# Building a minibinder against a plant DCN protein

The target is a Defective in cullin neddylation protein from the land plants (Embryophyta), possibly one domain of it. Proteins of this family help attach the small protein NEDD8 to cullins. The binder is an 88-residue minibinder.

Target sequence: MRRSSTKKTGQPASTASLTSSASDPFRSASSKASSKELERIDQLFYTYSDGSSGLIDPEGIEALCSDMEVDHTDVRILMLAWKMRAERQGYFTLDEWRRGLKSLRADTVSKLKKALPELEKEVRRPSNFVDFHAYSFRYCLTEEKQKSIDIESICELLDLVLGSLYRAQVDYFVEYLKTQTDYKVVNMDQWMGFLRFCNEISFPDFGNYNPELAWPLILDNFVEWMREKQG

Starting binder sequence: VRDAFLAELYDLAGSFPRARGRGPFSFFLFFRFFKKLKELLSSSSDESEEAIIEALSNHVPYTPRFEEFIRKFFGEEFLERFLEYRRR

The site combines target helices, carrying Pro58, Glu59, Ile61, Glu62, Cys140, Glu156 and Leu157, with loops that include Asp50, His72, Thr73, Arg88, Gln89 and Thr142. It is therefore part greasy and part charged, with many acidic groups. The starting binder met it with a loop (residues 21 to 25), with helix 2, rich in phenylalanine, and with charged residues on helix 4.

Every structure here, and every verdict on binding, comes from computer prediction; nothing was measured in a laboratory. Each candidate was compared with the current lead, the best design up to that point.

## Charged partners on helices 2 and 4

The first candidate carried p.Lys35Tyr. Lys35, on binder helix 2, formed a salt bridge with the target's Glu59. The replacement is predicted to bind far worse, and the starting design stayed the current lead. The model found no dependable placement for the variant, so there were no new contacts to read. A likely reason is that tyrosine has no positive charge to offer Glu59.

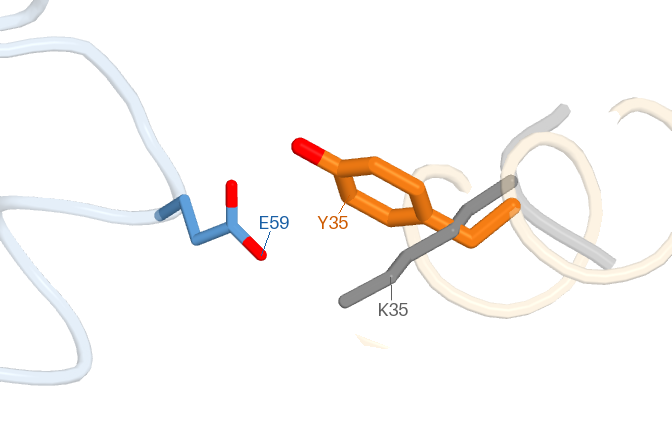
Close-up of p.Lys35Tyr laid onto the earlier design's pose, with the old side chain in gray, the new one in orange and the target's Glu59 in blue. These views use one predicted model apiece and draw its polar contacts as dashes; the discussion ignores those that don't recur across predictions.

The next candidate, p.Glu68Arg, changed helix 4, where the binder's Glu68 formed a salt bridge with the target's Arg88. The replacement is predicted to be severely damaging and was not kept. Again no reliable pose emerged. Arginine would put a positive charge opposite another one, so repulsion probably replaced attraction.

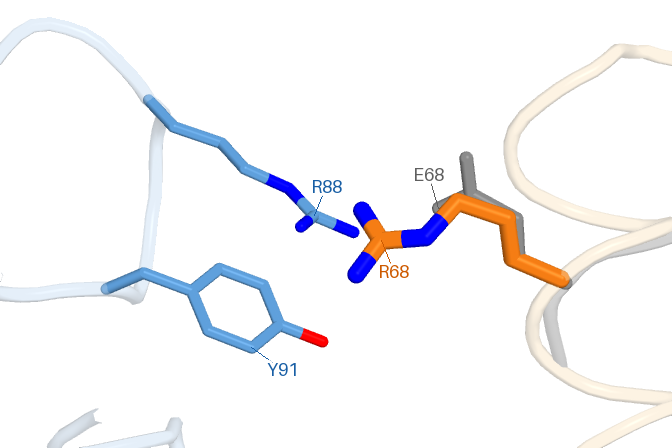
Close-up of p.Glu68Arg laid onto the earlier design's pose, with the target's Arg88 and Tyr91.

## The loop edge and the start of helix 2

In p.Arg18Asp, the replacement sat in the binder loop ahead of the contact residues, and Arg18 had no steady contact with the target. The candidate is predicted to bind better, and it became the current lead. Asp18 made no steady contact either. Elsewhere, the binder's Arg20 now packed against the target's Asp150, the Gly21 backbone hydrogen-bonded to Ser153, and Arg65 hydrogen-bonded to Gln89, while Phe28 lost Pro58. None of this shows directly how residue 18 helped.

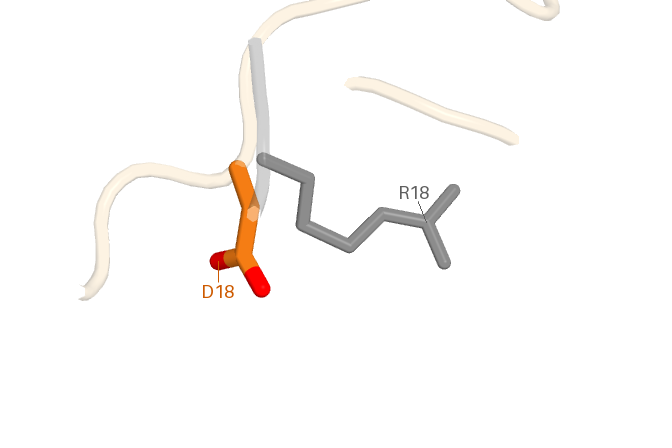
Close-up of p.Arg18Asp, with no target residue close enough to be drawn.

On that lead came p.Ala19Asp + p.Phe27Arg + p.Glu68Met. Ala19, in the loop, only grazed the target's Ser153. Phe27, on helix 2, lay against Pro58, Ile61, Gln89 and Gly90, and Glu68 held its salt bridge with Arg88. Together the replacements are expected to reduce affinity greatly, and the lead was unchanged. No trustworthy pose was returned. Methionine cannot pair with Arg88, which may have contributed, but the three effects cannot be separated.

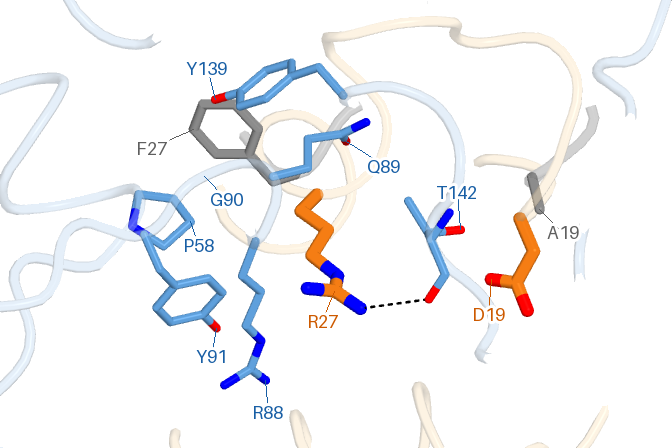
Close-up of p.Phe27Arg and p.Ala19Asp, with the target's Pro58, Arg88, Gln89, Gly90, Tyr91, Tyr139 and Thr142.

## Loop position 23

Gly23 sat in the binder loop, its backbone hydrogen-bonded to the target's Glu156. The candidate p.Gly23Ala added only a methyl group, yet it is predicted to impair binding strongly, and it was dropped. The model could not settle on a pose, and the contacts do not explain so large an effect.

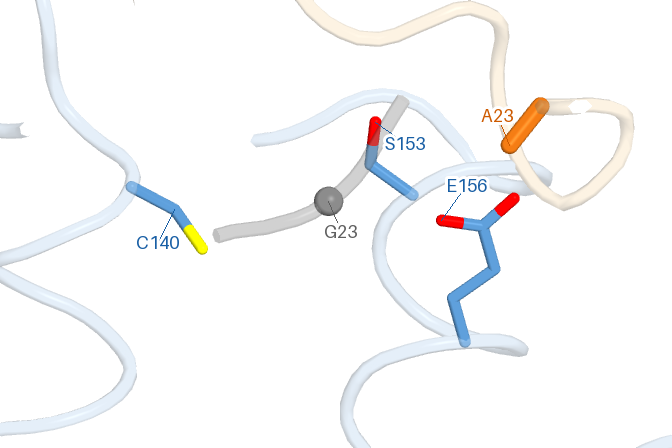
Close-up of p.Gly23Ala laid onto the earlier design's pose, with the target's Cys140, Ser153 and Glu156.

A second candidate at the same glycine, p.Gly23Glu, began from the same backbone contact with Glu156. Its modelled interaction became much weaker, and the lead stood. No confident placement was found here either. Glutamate brings bulk and a negative charge close to the target's Glu152 and Glu156, so repulsion is a plausible cause.

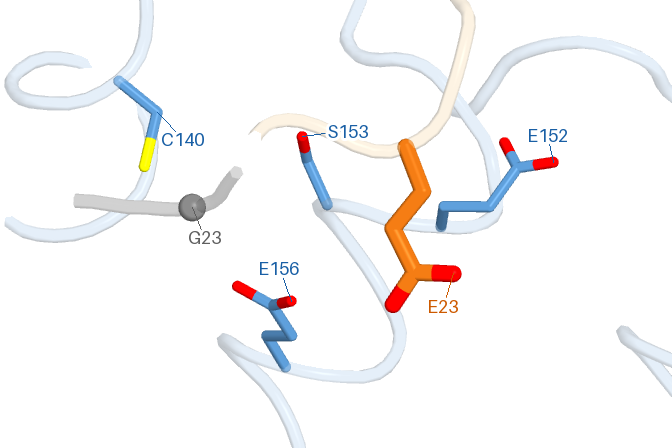
Close-up of p.Gly23Glu laid onto the earlier design's pose, with the target's Cys140, Glu152, Ser153 and Glu156.

## Loop and helices changed together

The next candidate combined p.Arg22Asn + p.Phe31Leu + p.Arg65Ile. The Arg22 backbone hydrogen-bonded to the target's Ser153; Phe31, on helix 2, packed against Asp57, Pro58 and Glu59; and Arg65, on helix 4, hydrogen-bonded to Gln89 and packed against Thr142. The trio is predicted to bind worse and was set aside. Asn22 hydrogen-bonded to Gln146 and Asp150, Leu31 touched Pro58, Glu59 and Glu62, and Ile65 kept only Thr142. The binder's Lys35 gained a salt bridge with Glu62, but Arg32 lost its own. Isoleucine cannot replace arginine's hydrogen bond, which may be part of the cost, though no single replacement can be blamed.

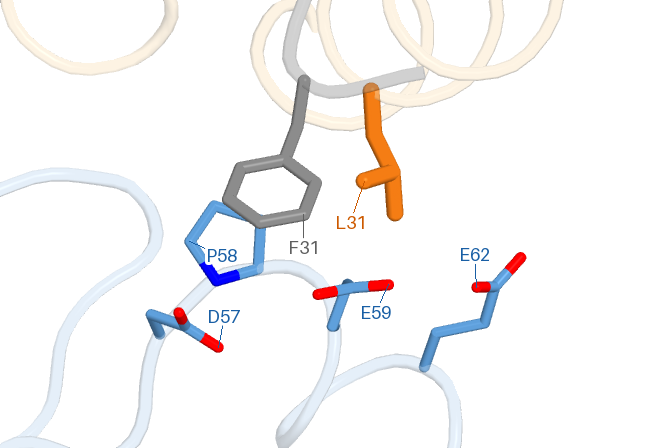
Close-up of p.Phe31Leu, with the target's Asp57, Pro58, Glu59 and Glu62.

Then came p.Ala13Ile + p.Gly23Ala + p.Arg32His. Ala13, on helix 1, had no steady target contact, the Gly23 backbone hydrogen-bonded to Glu156, and Arg32, on helix 2, formed a salt bridge with Glu62. This combination is predicted to improve binding, and it became the current lead. Ile13 still touched nothing steadily. The Ala23 backbone now hydrogen-bonded to Gln89 and Ser153, and its side chain packed against Cys140. His32 kept a hydrogen bond to Glu62. Alanine at 23 had looked damaging alone, so its effect seems to depend on context; which partner mattered is unknown.

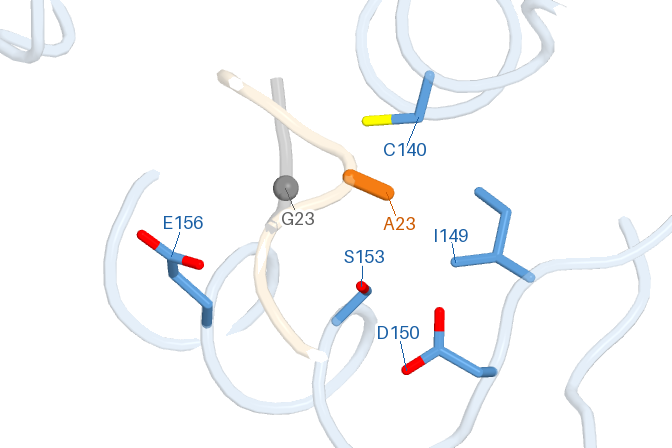
Close-up of p.Gly23Ala, with the target's Cys140, Ile149, Asp150, Ser153 and Glu156.

## Loop tip and helix 4

The candidate p.Phe25His + p.Glu68Asp + p.Lys72Ser touched three contacts. Phe25, in the loop, packed against the target's Thr73 and Glu156; Glu68 paired with Arg88; and Lys72, on helix 4, formed salt bridges with Asp50 and Asp57. The set is predicted to be highly damaging, and the lead was retained. No usable pose resulted. Serine has no charge for the two aspartates, a likely but unproven contributor.

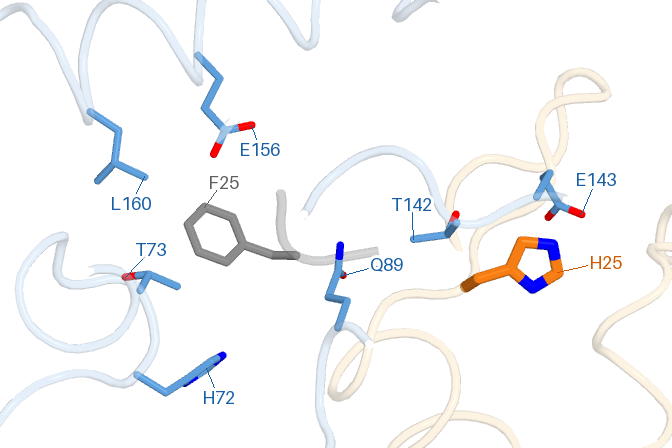
Close-up of p.Phe25His laid onto the earlier design's pose, with the target's His72, Thr73, Gln89, Thr142, Glu143, Glu156 and Leu160.

In p.Arg20Tyr + p.Ala23Phe + p.Arg65His, Arg20 had only brushed the target's Asp150, Glu152 and Ser153. Ala23 held its backbone bonds to Gln89 and Ser153 and its contact with Cys140. The Arg65 side chain hydrogen-bonded to the Thr142 backbone, although it lay near the like-charged Arg88. The modelled interaction got far weaker, so nothing was carried forward, and the pose was not dependable. Phenylalanine may simply be too large for position 23, but the other replacements could share the blame.

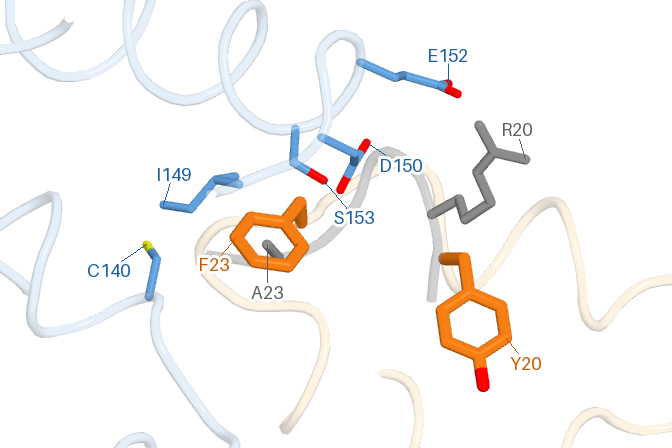
Close-up of p.Ala23Phe and p.Arg20Tyr, with the target's Cys140, Ile149, Asp150, Glu152 and Ser153.

## The Phe28 contact on helix 2

Phe28 of the binder packed against the target's Pro58, Ile61, Glu62, His72 and Gly90. The candidate p.Phe28Leu is expected to reduce affinity, and the lead held. Leu28 reached only Pro58 and His72, and backbone hydrogen bonds from binder residues 21, 22 and 23 to the target were lost as well. The smaller, non-aromatic side chain probably covers less of this surface.

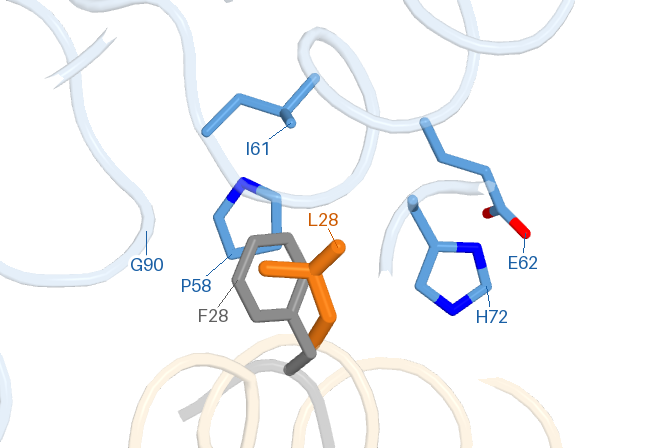
Close-up of p.Phe28Leu, with the target's Pro58, Ile61, Glu62, His72 and Gly90.

The following candidate was p.Ala23Tyr + p.Phe28Asp + p.Lys35Arg. It altered Ala23 with its Gln89, Ser153 and Cys140 contacts, Phe28 with the broad contact just described, and Lys35 with its salt bridge to Glu59. It is predicted to bind far worse and was discarded, with no clear pose. Aspartate would swap a greasy ring for a negative charge near Glu62, a probable but not isolated problem.

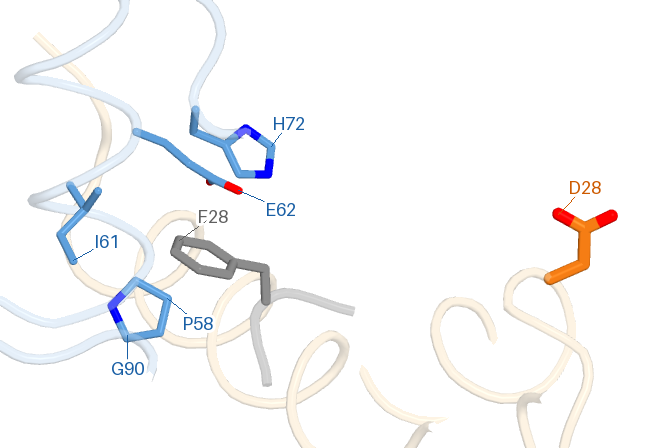
Close-up of p.Phe28Asp laid onto the earlier design's pose, with the target's Pro58, Ile61, Glu62, His72 and Gly90.

## The loop backbone

Next was p.Ala23Pro + p.Phe25Leu + p.Phe69Leu. Ala23 made the same contacts as before, Phe25 packed against the target's Thr73 and Glu156, and Phe69, on helix 4, lightly touched Tyr91. The combination is predicted to impair binding severely, leaving the lead in place. The model offered no firm pose. Proline stiffens the backbone at a position that relies on backbone hydrogen bonds, which may have hurt, though the data cannot single it out.

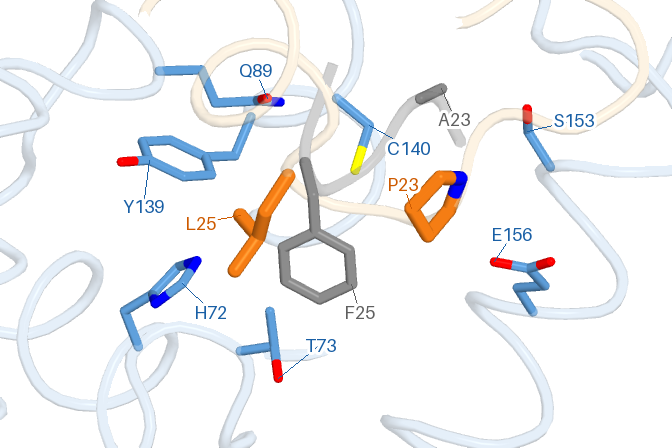
Close-up of p.Phe25Leu and p.Ala23Pro, with the target's His72, Thr73, Gln89, Tyr139, Cys140, Ser153 and Glu156.

The candidate p.Gly21Ala changed a loop glycine whose backbone hydrogen-bonded to the target's Asp150 and Ser153. It is predicted to be tolerated, with binding about the same, so the lead was not replaced. Ala21 lost both bonds and made only slight contact with Glu152 and Glu156. Backbone bonds from Arg22 and Ala23 to Ser153 also disappeared, but the binder's Arg20 gained a salt bridge with Glu152, which may have offset the losses.

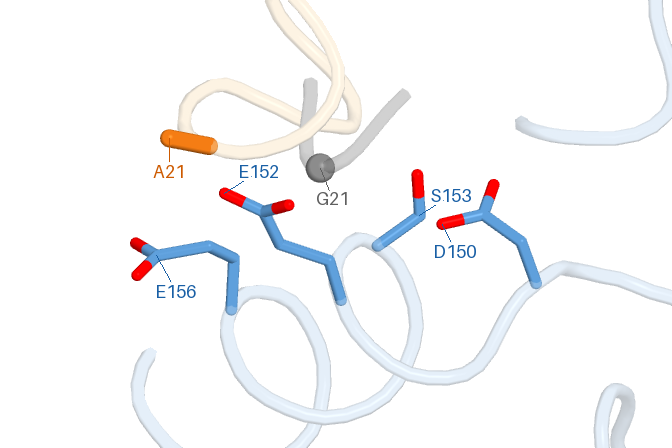
Close-up of p.Gly21Ala, with the target's Asp150, Glu152, Ser153 and Glu156.

## Phe25 and Phe27 beside the target's loops

With p.Phe25Ser, the ring that packed against the target's Thr73 and Glu156 was removed. The replacement is predicted to be strongly damaging and was rejected. Ser25 still touched Thr73 and hydrogen-bonded to Glu156, but the whole pose shifted, and the Gly21 and Arg22 backbones lost their hydrogen bonds to the target. Serine, small and polar, probably cannot supply the bulk of the lost ring.

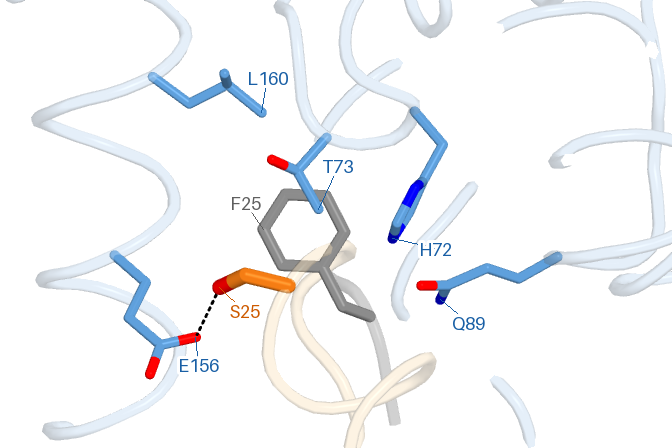
Close-up of p.Phe25Ser, with the target's His72, Thr73, Gln89, Glu156 and Leu160.

In p.Phe27Ala, the replaced ring sat on helix 2 and packed against the target's Gln89 and Thr142, while the residue's backbone hydrogen-bonded to Gln89. The candidate is predicted to be advantageous, and it became the current lead. Ala27 kept the backbone bond and the Gln89 contact but gave up Thr142. Arg65 of the binder now hydrogen-bonded to Thr142 and no longer sat close to the like-charged Arg88. The smaller side chain may have given Arg65 room to settle.

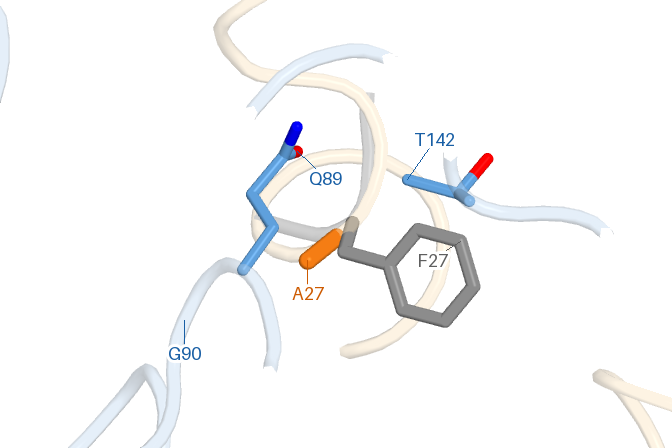
Close-up of p.Phe27Ala, with the target's Gln89, Gly90 and Thr142.

## The best design and what this target wants

That candidate was the best overall, and it is predicted to bind far better than the starting design. It carries p.Ala13Ile + p.Arg18Asp + p.Gly23Ala + p.Phe27Ala + p.Arg32His.

Final binder sequence: VRDAFLAELYDLIGSFPDARGRAPFSAFLFFHFFKKLKELLSSSSDESEEAIIEALSNHVPYTPRFEEFIRKFFGEEFLERFLEYRRR

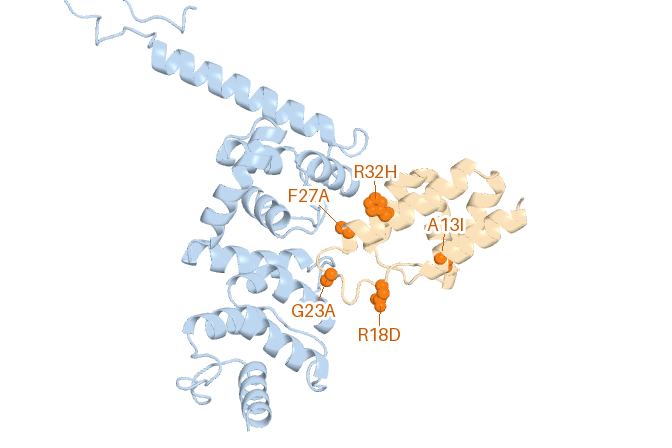
The whole final complex, with the target in pale blue, the binder in pale orange and the side chains that differ from the start shown as orange spheres.

The predictions favor a binder that matches the target's charges. Positive side chains suit its acidic patches: Lys35 faces Glu59, and Lys72 faces Asp50 and Asp57. Glu68 answers Arg88. Losing the charge at 35 or reversing it at 68 was predicted to be very costly in single replacements; the evidence for Lys72 comes only from a mixed candidate. At 32, histidine is compatible with a good prediction and still bonds to Glu62.

They also favor aromatic bulk at 25 and 28. Serine at 25 and leucine at 28 each scored worse alone. Phe31 probably belongs with them, but it was tested only in company. Large is not always better, since alanine at 27 was preferred to phenylalanine.

The loop from 21 to 23 works mainly through its backbone. Position 21 tolerated alanine. At 23, small residues look safest: glutamate failed alone, and phenylalanine, tyrosine and proline appeared only in losing combinations. Alanine there succeeded only alongside other replacements, so it should be tested in context. Aspartate at 18 was favored without any contact to explain it.

The things to avoid are like charges facing each other, polar or shrunken side chains at 25 and 28, and bulk at 23.